Client: The target is a DUF6894 family protein from Aureimonas sp. SK2.

Target sequence: MPRFFFHLFDGSEVVSDPEGMELAGLCEAKTEARADCRGFAVEELRSGRPFPIWSAVEICDGDGRVVHREWCRSLIPMTPIDHLRDPVAAEDAQRQAARGSRPGAGS

Starting minibinder: SRLEELRRRLRELREEIAELEERRAELRRRGGSSEEFIEVERKLRRAEWHANKTIRRIERELQ

The predicted pose of the binder on its target:
């Protein structure tokens, strides 16, 4: 069973995990790293510090290769582009792009 | 055993945290510099990270 190591990048330094955990695969390792990110972020916020957008948990395999980075900012479920969209402007741009065709123009 | 090793590590980490908390309290009394506080807080954050990770490993071993 593969062993994975979970190192914290706290924004400036790496805090090593010398022991690791035996897990069935990378999917389970990602779940563990996400839980680690959540715990770290909660403690930062509880202590009055900003959300740790530059922090990550690095997943290393038994050969010491970084196979995944789980960024703490990934806990925030938003797409930046969506909150910048203006529905009126988007509709106007669509009409401009559809020169000579009007999908909603009744006969 | 693995569990005994994890519990020993947790005990050592809790001792380190207590030591760092005492150092922070001394810095507050003495009027330590911003650099000294930043360094103590950094070490506390790192030690608390390790302690929390060790606790989660102990919990998994008990399941």
């Amino acid at each position: 069973m593969p062993r994975f190591f979970f190192h914290l990048f706290d924004g400036s330094e790496v805090v090593s995990d010398p022991e690791g955990m035996e897990l069935a695969g990378l999917c389970e390792a990602k779940t563990e790293a996400r839980a680690d990110c959540r715990g770290f972020a909660v403690e930062e916020l509880r202590s009055g510090r900003p959300f740790p957008i530059w922090s990550a948990v690095e997943i290393c395999d038994g050969d010491g290769r970084v196979v995944h980075r789980e960024w703490c900012r990934s806990l925030i479920p938003m797409t930046p582009i969506d909150h910048l969209r203006d529905p009126v402007a988007a509709e106007d741009a669509q009409r401009q792009a559809a020169r000579g065709s009007r999908p909603g123009a009744g006969s | 055993s693995r569990l005994e090793e994890l519990r020993r590590r947790l005990r050592e980490l809790r001792e380190e945290i207590a030591e760092l908390e005492e150092r922070r309290a001394e810095l507050r009394r003495r009027g330590g510099s911003s650099e000294e506080f930043i360094e103590v807080e950094r070490k506390l954050r790192r030690a608390e990270w390790h302690a929390n990770k060790t606790i989660r490993r102990i919990e998994r071993e008990l399941q």

Consultant: All structures and binding outcomes here are computed, and none is an experimental measurement.

Client: What happens with R46Q and K53Y, in the binder's second helix?

Consultant: The mutant comes out behind the starting design in the prediction. Binder Arg46 originally forms a salt bridge with target Glu13 and touches Val15, while binder Lys53 pairs with target Glu32 and Asp36. Both positive charges go and the mutant has no reliable placement, so neither substitution can be singled out.

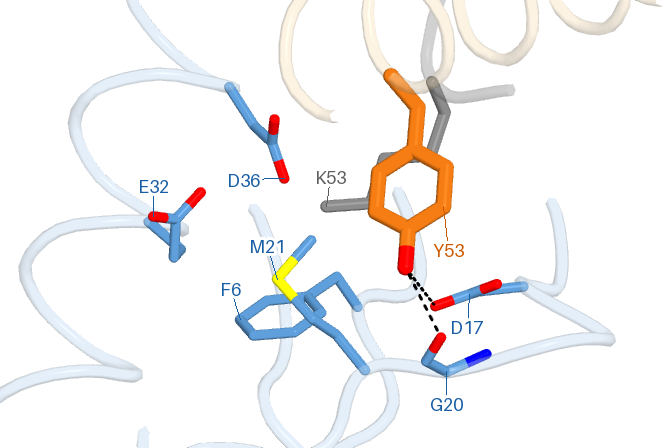
K53Y near target Asp17, Glu32 and Asp36, with the old side chain gray, the new one orange and target residues blue. The close-ups each come from a single predicted structure, whose polar contacts are dashed; the discussion ignores those that don't recur across predictions.

Client: And E48P, in the same helix?

Consultant: The prediction is about level. Binder Glu48 sits near the like-charged target Glu43, and proline rests against that residue instead. Relief from repulsion may offset proline's usual cost in a helix. The starting design remains the incumbent.

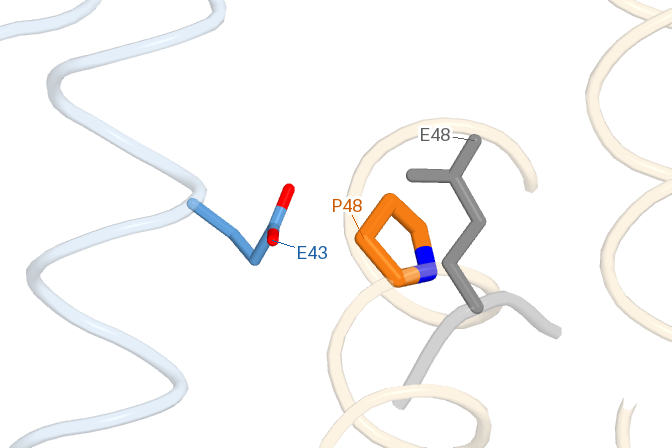
E48P beside target Glu43.

Client: What about R9K, in the first helix?

Consultant: It makes no real difference to the prediction. Lysine keeps the salt bridge that binder Arg9 makes with Glu19 in a target loop, so either positive side chain seems to serve.

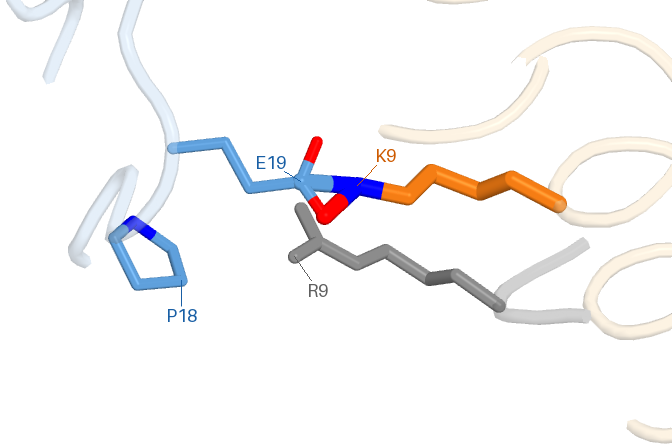
R9K near target Pro18 and Glu19.

Client: How does R9V fare with R42Y?

Consultant: That pair falls behind in the prediction. Binder Arg9 and second-helix Arg42 pair with target Glu19 and Glu13, respectively. Neither replacement can form a salt bridge, which may be why the binding geometry becomes uncertain.

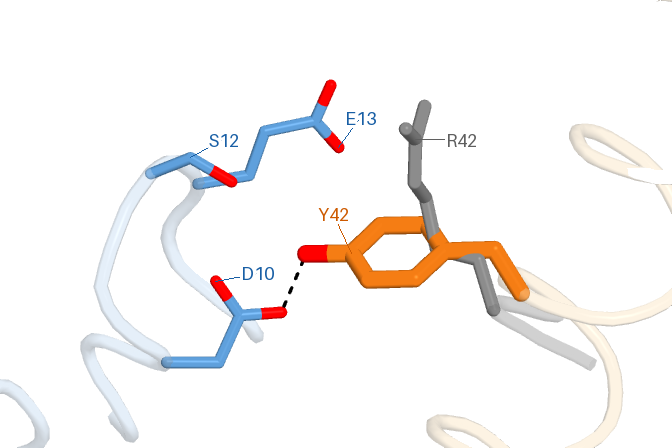
R42Y near target Asp10, Ser12 and Glu13.

Client: Suppose we combine R45N and E48S?

Consultant: The incumbent stays ahead in the prediction. Binder Arg45, on the second helix, lies against target Phe40 and pairs with Glu44, despite the nearby positive Arg49. Asparagine is shorter and neutral, which may outweigh any relief from removing binder Glu48, but the mutant's contacts cannot be read reliably.

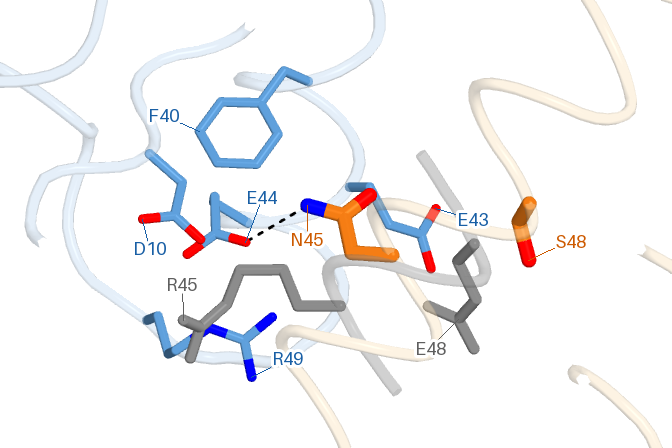
R45N and E48S near target Phe40, Glu43, Glu44 and Arg49.

Client: And E48Q with R57N?

Consultant: They finish roughly even with the incumbent in the prediction. Binder Gln48 replaces repulsion with contact against target Glu43 and a hydrogen bond to target Arg49. Farther along the helix, binder Arg57 pairs with target Asp17 and leans on Met21, whereas asparagine only grazes Glu19 and Met21. A gain and a loss may cancel.

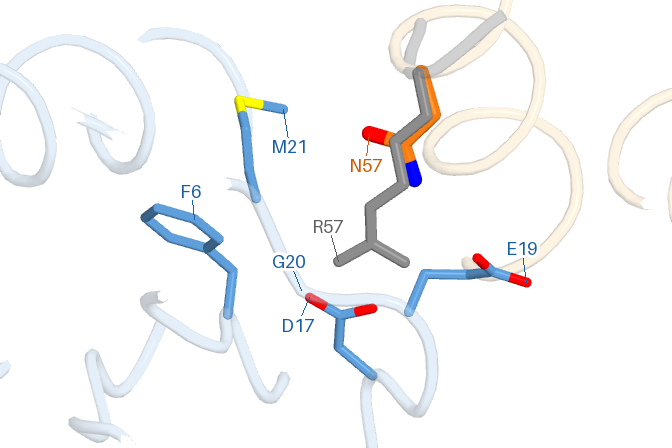
R57N near target Asp17, Glu19 and Met21.

Client: What does R9Y do?

Consultant: The predicted standing hardly changes. Binder Tyr9 loses the salt bridge to target Glu19 and finds no lasting contact, so that bridge looks dispensable here. The starting design is still the incumbent.

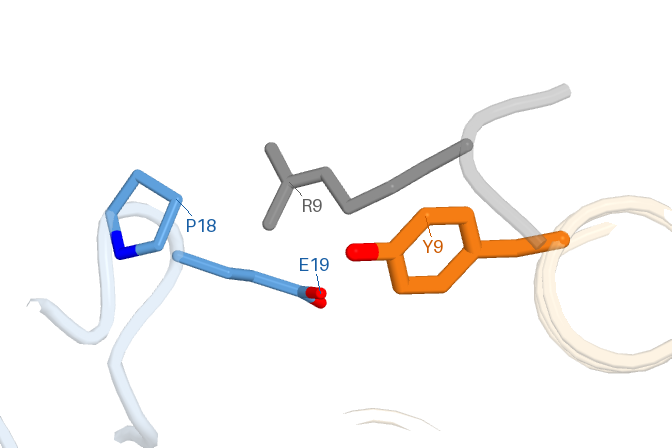
R9Y near target Pro18 and Glu19.

Client: What about W49G, in the second helix?

Consultant: It comes out far behind in the prediction. Binder Trp49 nestles among target Leu8 and Val57 on strands, Val15 in a loop, and Asp36 and Phe40 on a helix. Glycine leaves this mostly hydrophobic patch uncovered and can also loosen a helix. No dependable arrangement emerges, suggesting that tryptophan is an anchor.

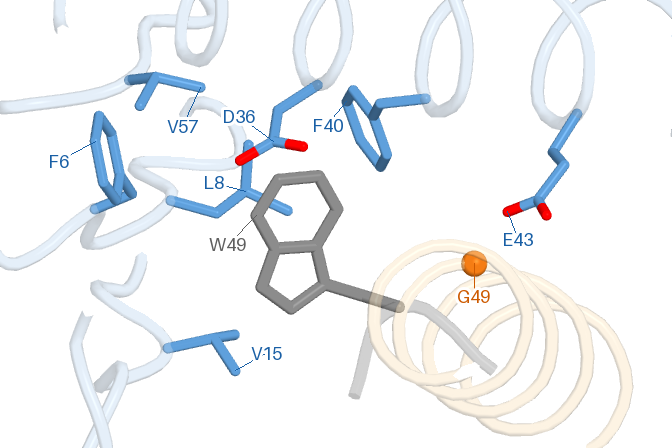
W49G among target Leu8, Val15, Asp36, Phe40 and Val57.

Client: How about R45D and R57E?

Consultant: The prediction puts this mutant a long way behind, with its placement unresolved. The binder's arginines pair with target Glu44 and Asp17, respectively, so reversing both charges probably turns attraction into repulsion.

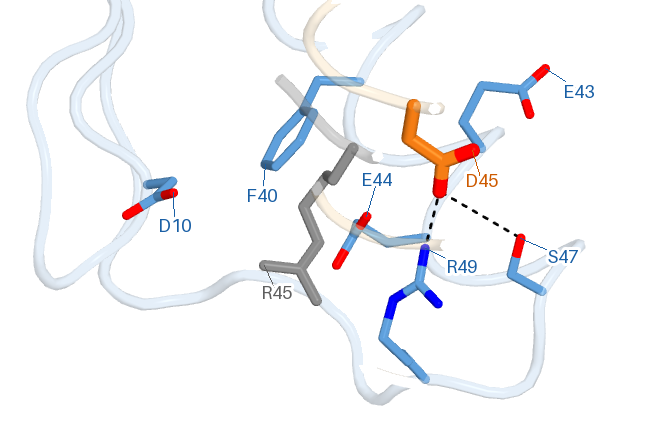
R45D near target Asp10, Phe40, Glu44 and Arg49.

Client: What happens with K53L?

Consultant: It comes out far ahead in the prediction and becomes the incumbent. Binder Lys53's salt bridges to target Glu32 and Asp36 give way to leucine resting against Asp17. Binder Trp49 gains a hydrogen bond to the backbone of target Phe6. Binder His50 leaves target Val15 to touch Pro18 and hydrogen-bond to the Ser16 backbone. Leucine may let its neighbours seat better, while avoiding the cost of stripping water from a charge.

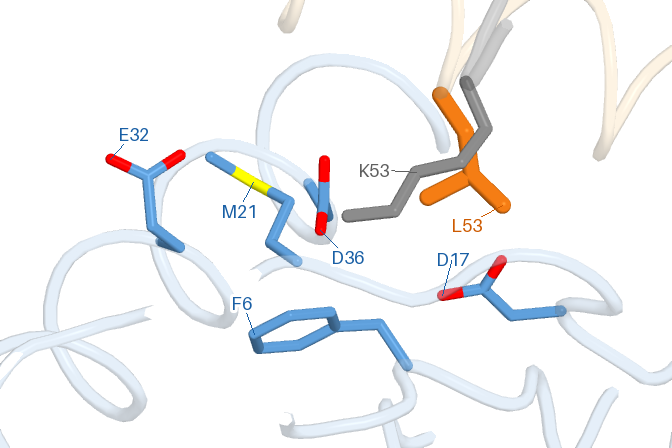
K53L near target Phe6, Asp17, Glu32 and Asp36.

Client: From there, what about W49F with L53K?

Consultant: This one lands behind in the prediction. Binder Phe49 keeps much of the hydrophobic patch but loses target His7, Val57 and the Phe6 backbone bond, lacking tryptophan's size and ring NH. Binder Lys53 takes up a bond to that backbone and pairs with target Asp36, yet binder Arg45 loses target Glu44 and binder His50 loses target Ser16 and Pro18. Either substitution could contribute.

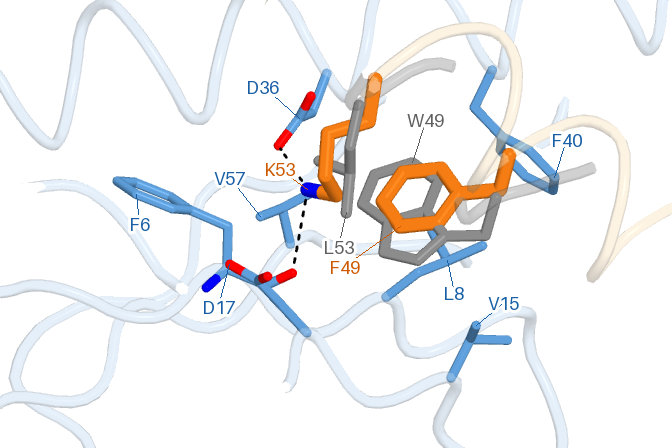
W49F and L53K near target Phe6, Asp17, Asp36 and Phe40.

Client: And K43N with H50Q, both in the second helix?

Consultant: Together they come out ahead in the prediction, and both carry forward in the new incumbent. Binder position 43 has no persistent target contact before or after. Binder Gln50 keeps histidine's contact with target Pro18 but drops the Ser16 backbone bond. The contacts do not explain the gain, and neither substitution can take sole credit.

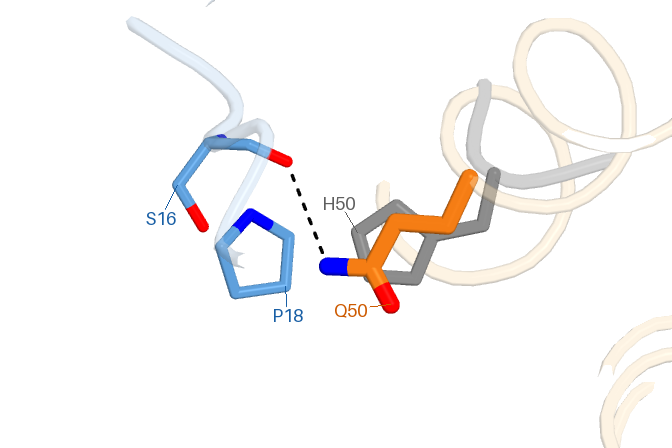
H50Q beside target Ser16 and Pro18.

Client: How do R45F and L53A fare?

Consultant: They trail by a wide margin in the prediction, without a trustworthy docking. Binder Phe45 cannot keep arginine's salt bridge to target Glu44, and binder Ala53 offers less surface than leucine against target Asp17. Both losses may matter.

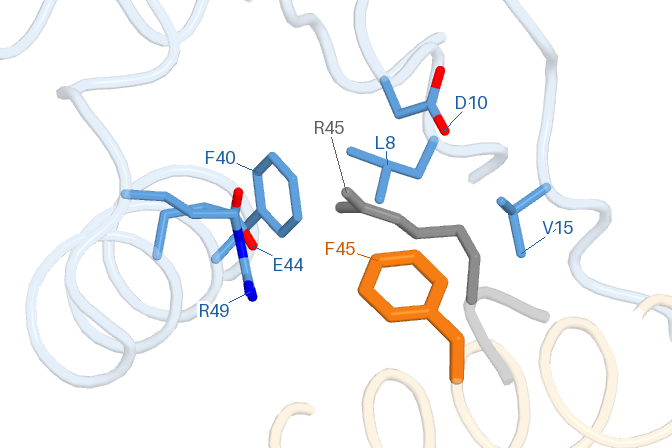
R45F near target Phe40, Glu44 and Arg49.

Client: What about R9Y together with W49T?

Consultant: The mutant ends up far behind in the prediction. Of tryptophan's partners, binder Thr49 keeps only target Val15. The binder shifts, its Tyr9 touching target Pro18 and Glu19 instead of forming a salt bridge, its Arg45 leaving target Phe40 and Glu44, and its Gln50 moving from target Pro18 to Val15. R9Y alone was neutral in the starting design, so the shrunken anchor is the likelier cause.

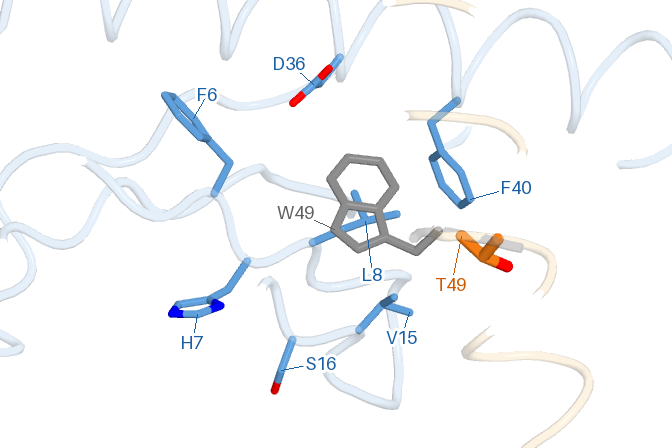
W49T near target Phe6, Leu8, Val15 and Phe40.

Client: And R45Y by itself?

Consultant: In the prediction it drops far behind. Binder Tyr45 still lies against target Phe40 and also touches Asp10, but the Glu44 salt bridge is gone. Contact with Phe40 is apparently not enough, and arginine's charge seems valuable even with target Arg49 nearby.

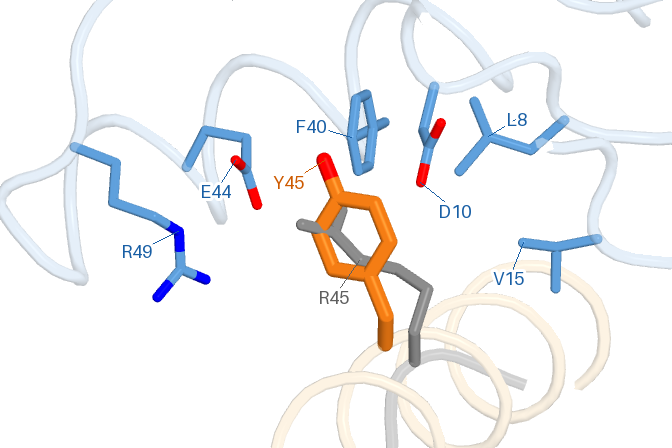
R45Y near target Asp10, Phe40, Glu44 and Arg49.

Client: What do R45E and Q50E do?

Consultant: They leave the incumbent far ahead in the prediction, and the mutant's position is uncertain. Binder Glu45 would face target Glu44 with a like charge. Binder Glu50 would put another acid by target Pro18, in a loop already carrying Asp17 and Glu19. Repulsion is plausible at both sites.

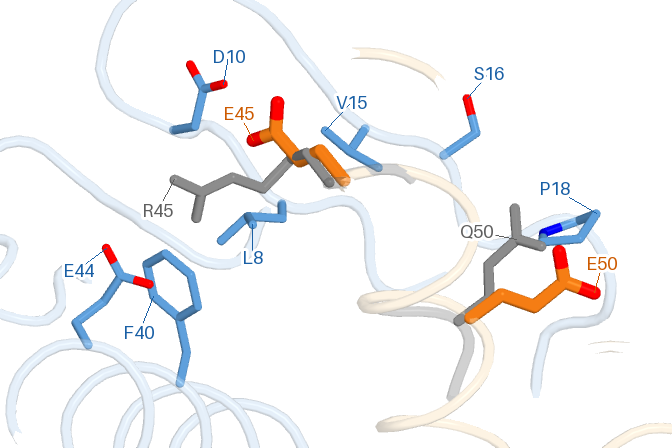
R45E and Q50E near target Pro18, Phe40 and Glu44.

Client: How about R8A and E12A, in the first helix?

Consultant: The prediction is essentially a tie, so the incumbent stays. Neither binder position holds on to the target before or after. Binder Arg57 gains a salt bridge to target Glu19, with no evident benefit.

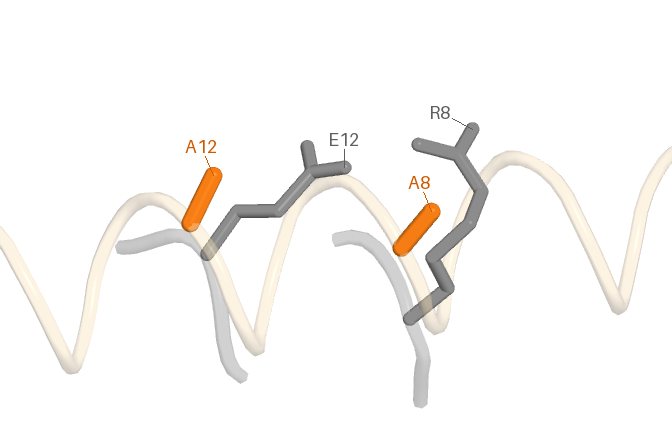
R8A and E12A, with no target residue close enough to be drawn.

Client: And R9Y with R57I?

Consultant: This pairing comes out far behind in the prediction, with no settled binding mode. Binder Arg9's bridge to target Glu19 goes, as does binder Arg57's to target Asp17, where it also touches Gly20 and Met21. Earlier mutants tolerated Tyr9 and Asn57 separately, so branched, nonpolar isoleucine may suit this acidic loop poorly, or losing both charges may be too much.

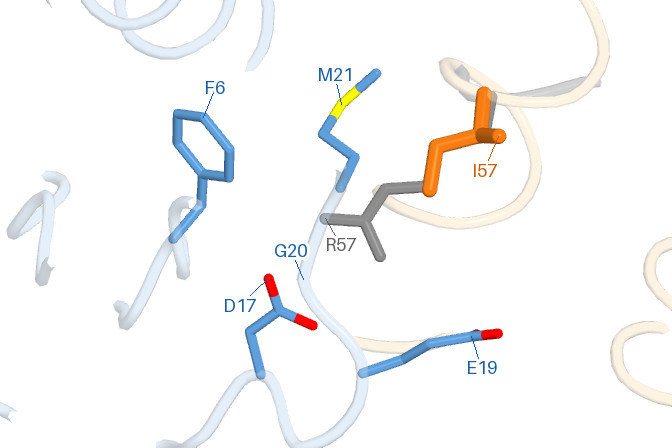
R57I near target Asp17, Gly20 and Met21, with the mutant laid onto the earlier design's pose.

Client: Which design is best overall?

Consultant: The one carrying K43N, H50Q and K53L, which comes out far ahead of the start in the prediction and has a confidently modelled interface.

Final sequence: SRLEELRRRLRELREEIAELEERRAELRRRGGSSEEFIEVERNLRRAEWQANLTIRRIERELQ

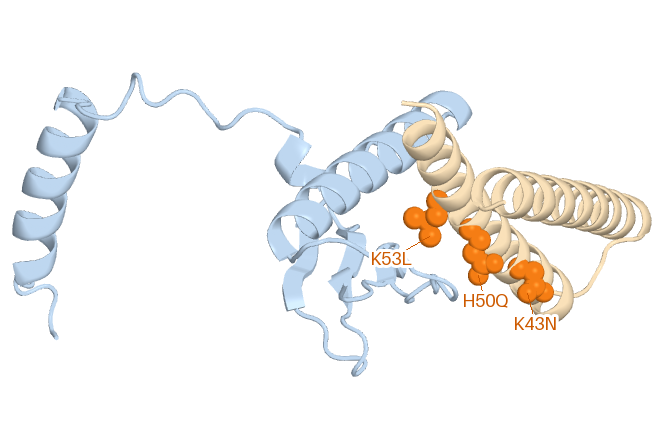
The final complex, with the target pale blue, the binder pale orange and side chains that differ from the start as orange spheres.

Client: What does this target want from a binder?

Consultant: The predictions favor a helix with a hydrophobic centre flanked by positive charges. Binder Trp49 covers the patch around target Leu8, Val15, Phe40 and Val57 and bonds to the Phe6 backbone. Binder Arg45 supplies both length against target Phe40 and charge for Glu44. At binder position 53, leucine is favored over lysine despite the lost salt bridges. Gln50 sits by target Pro18, though it is favored only in combination with Asn43.

Around this centre, binder Arg42 and Arg57 meet target Glu13 and Asp17, while binder Arg56 and Arg60 pair with target Glu32, though none has its value tested alone. Binder positions 8, 9, 12 and 48 look more forgiving. The predictions argue against shrinking Trp49, replacing Arg45 even with an aromatic ring, placing acids opposite the target's acids, and giving up several of the flanking positive charges at once.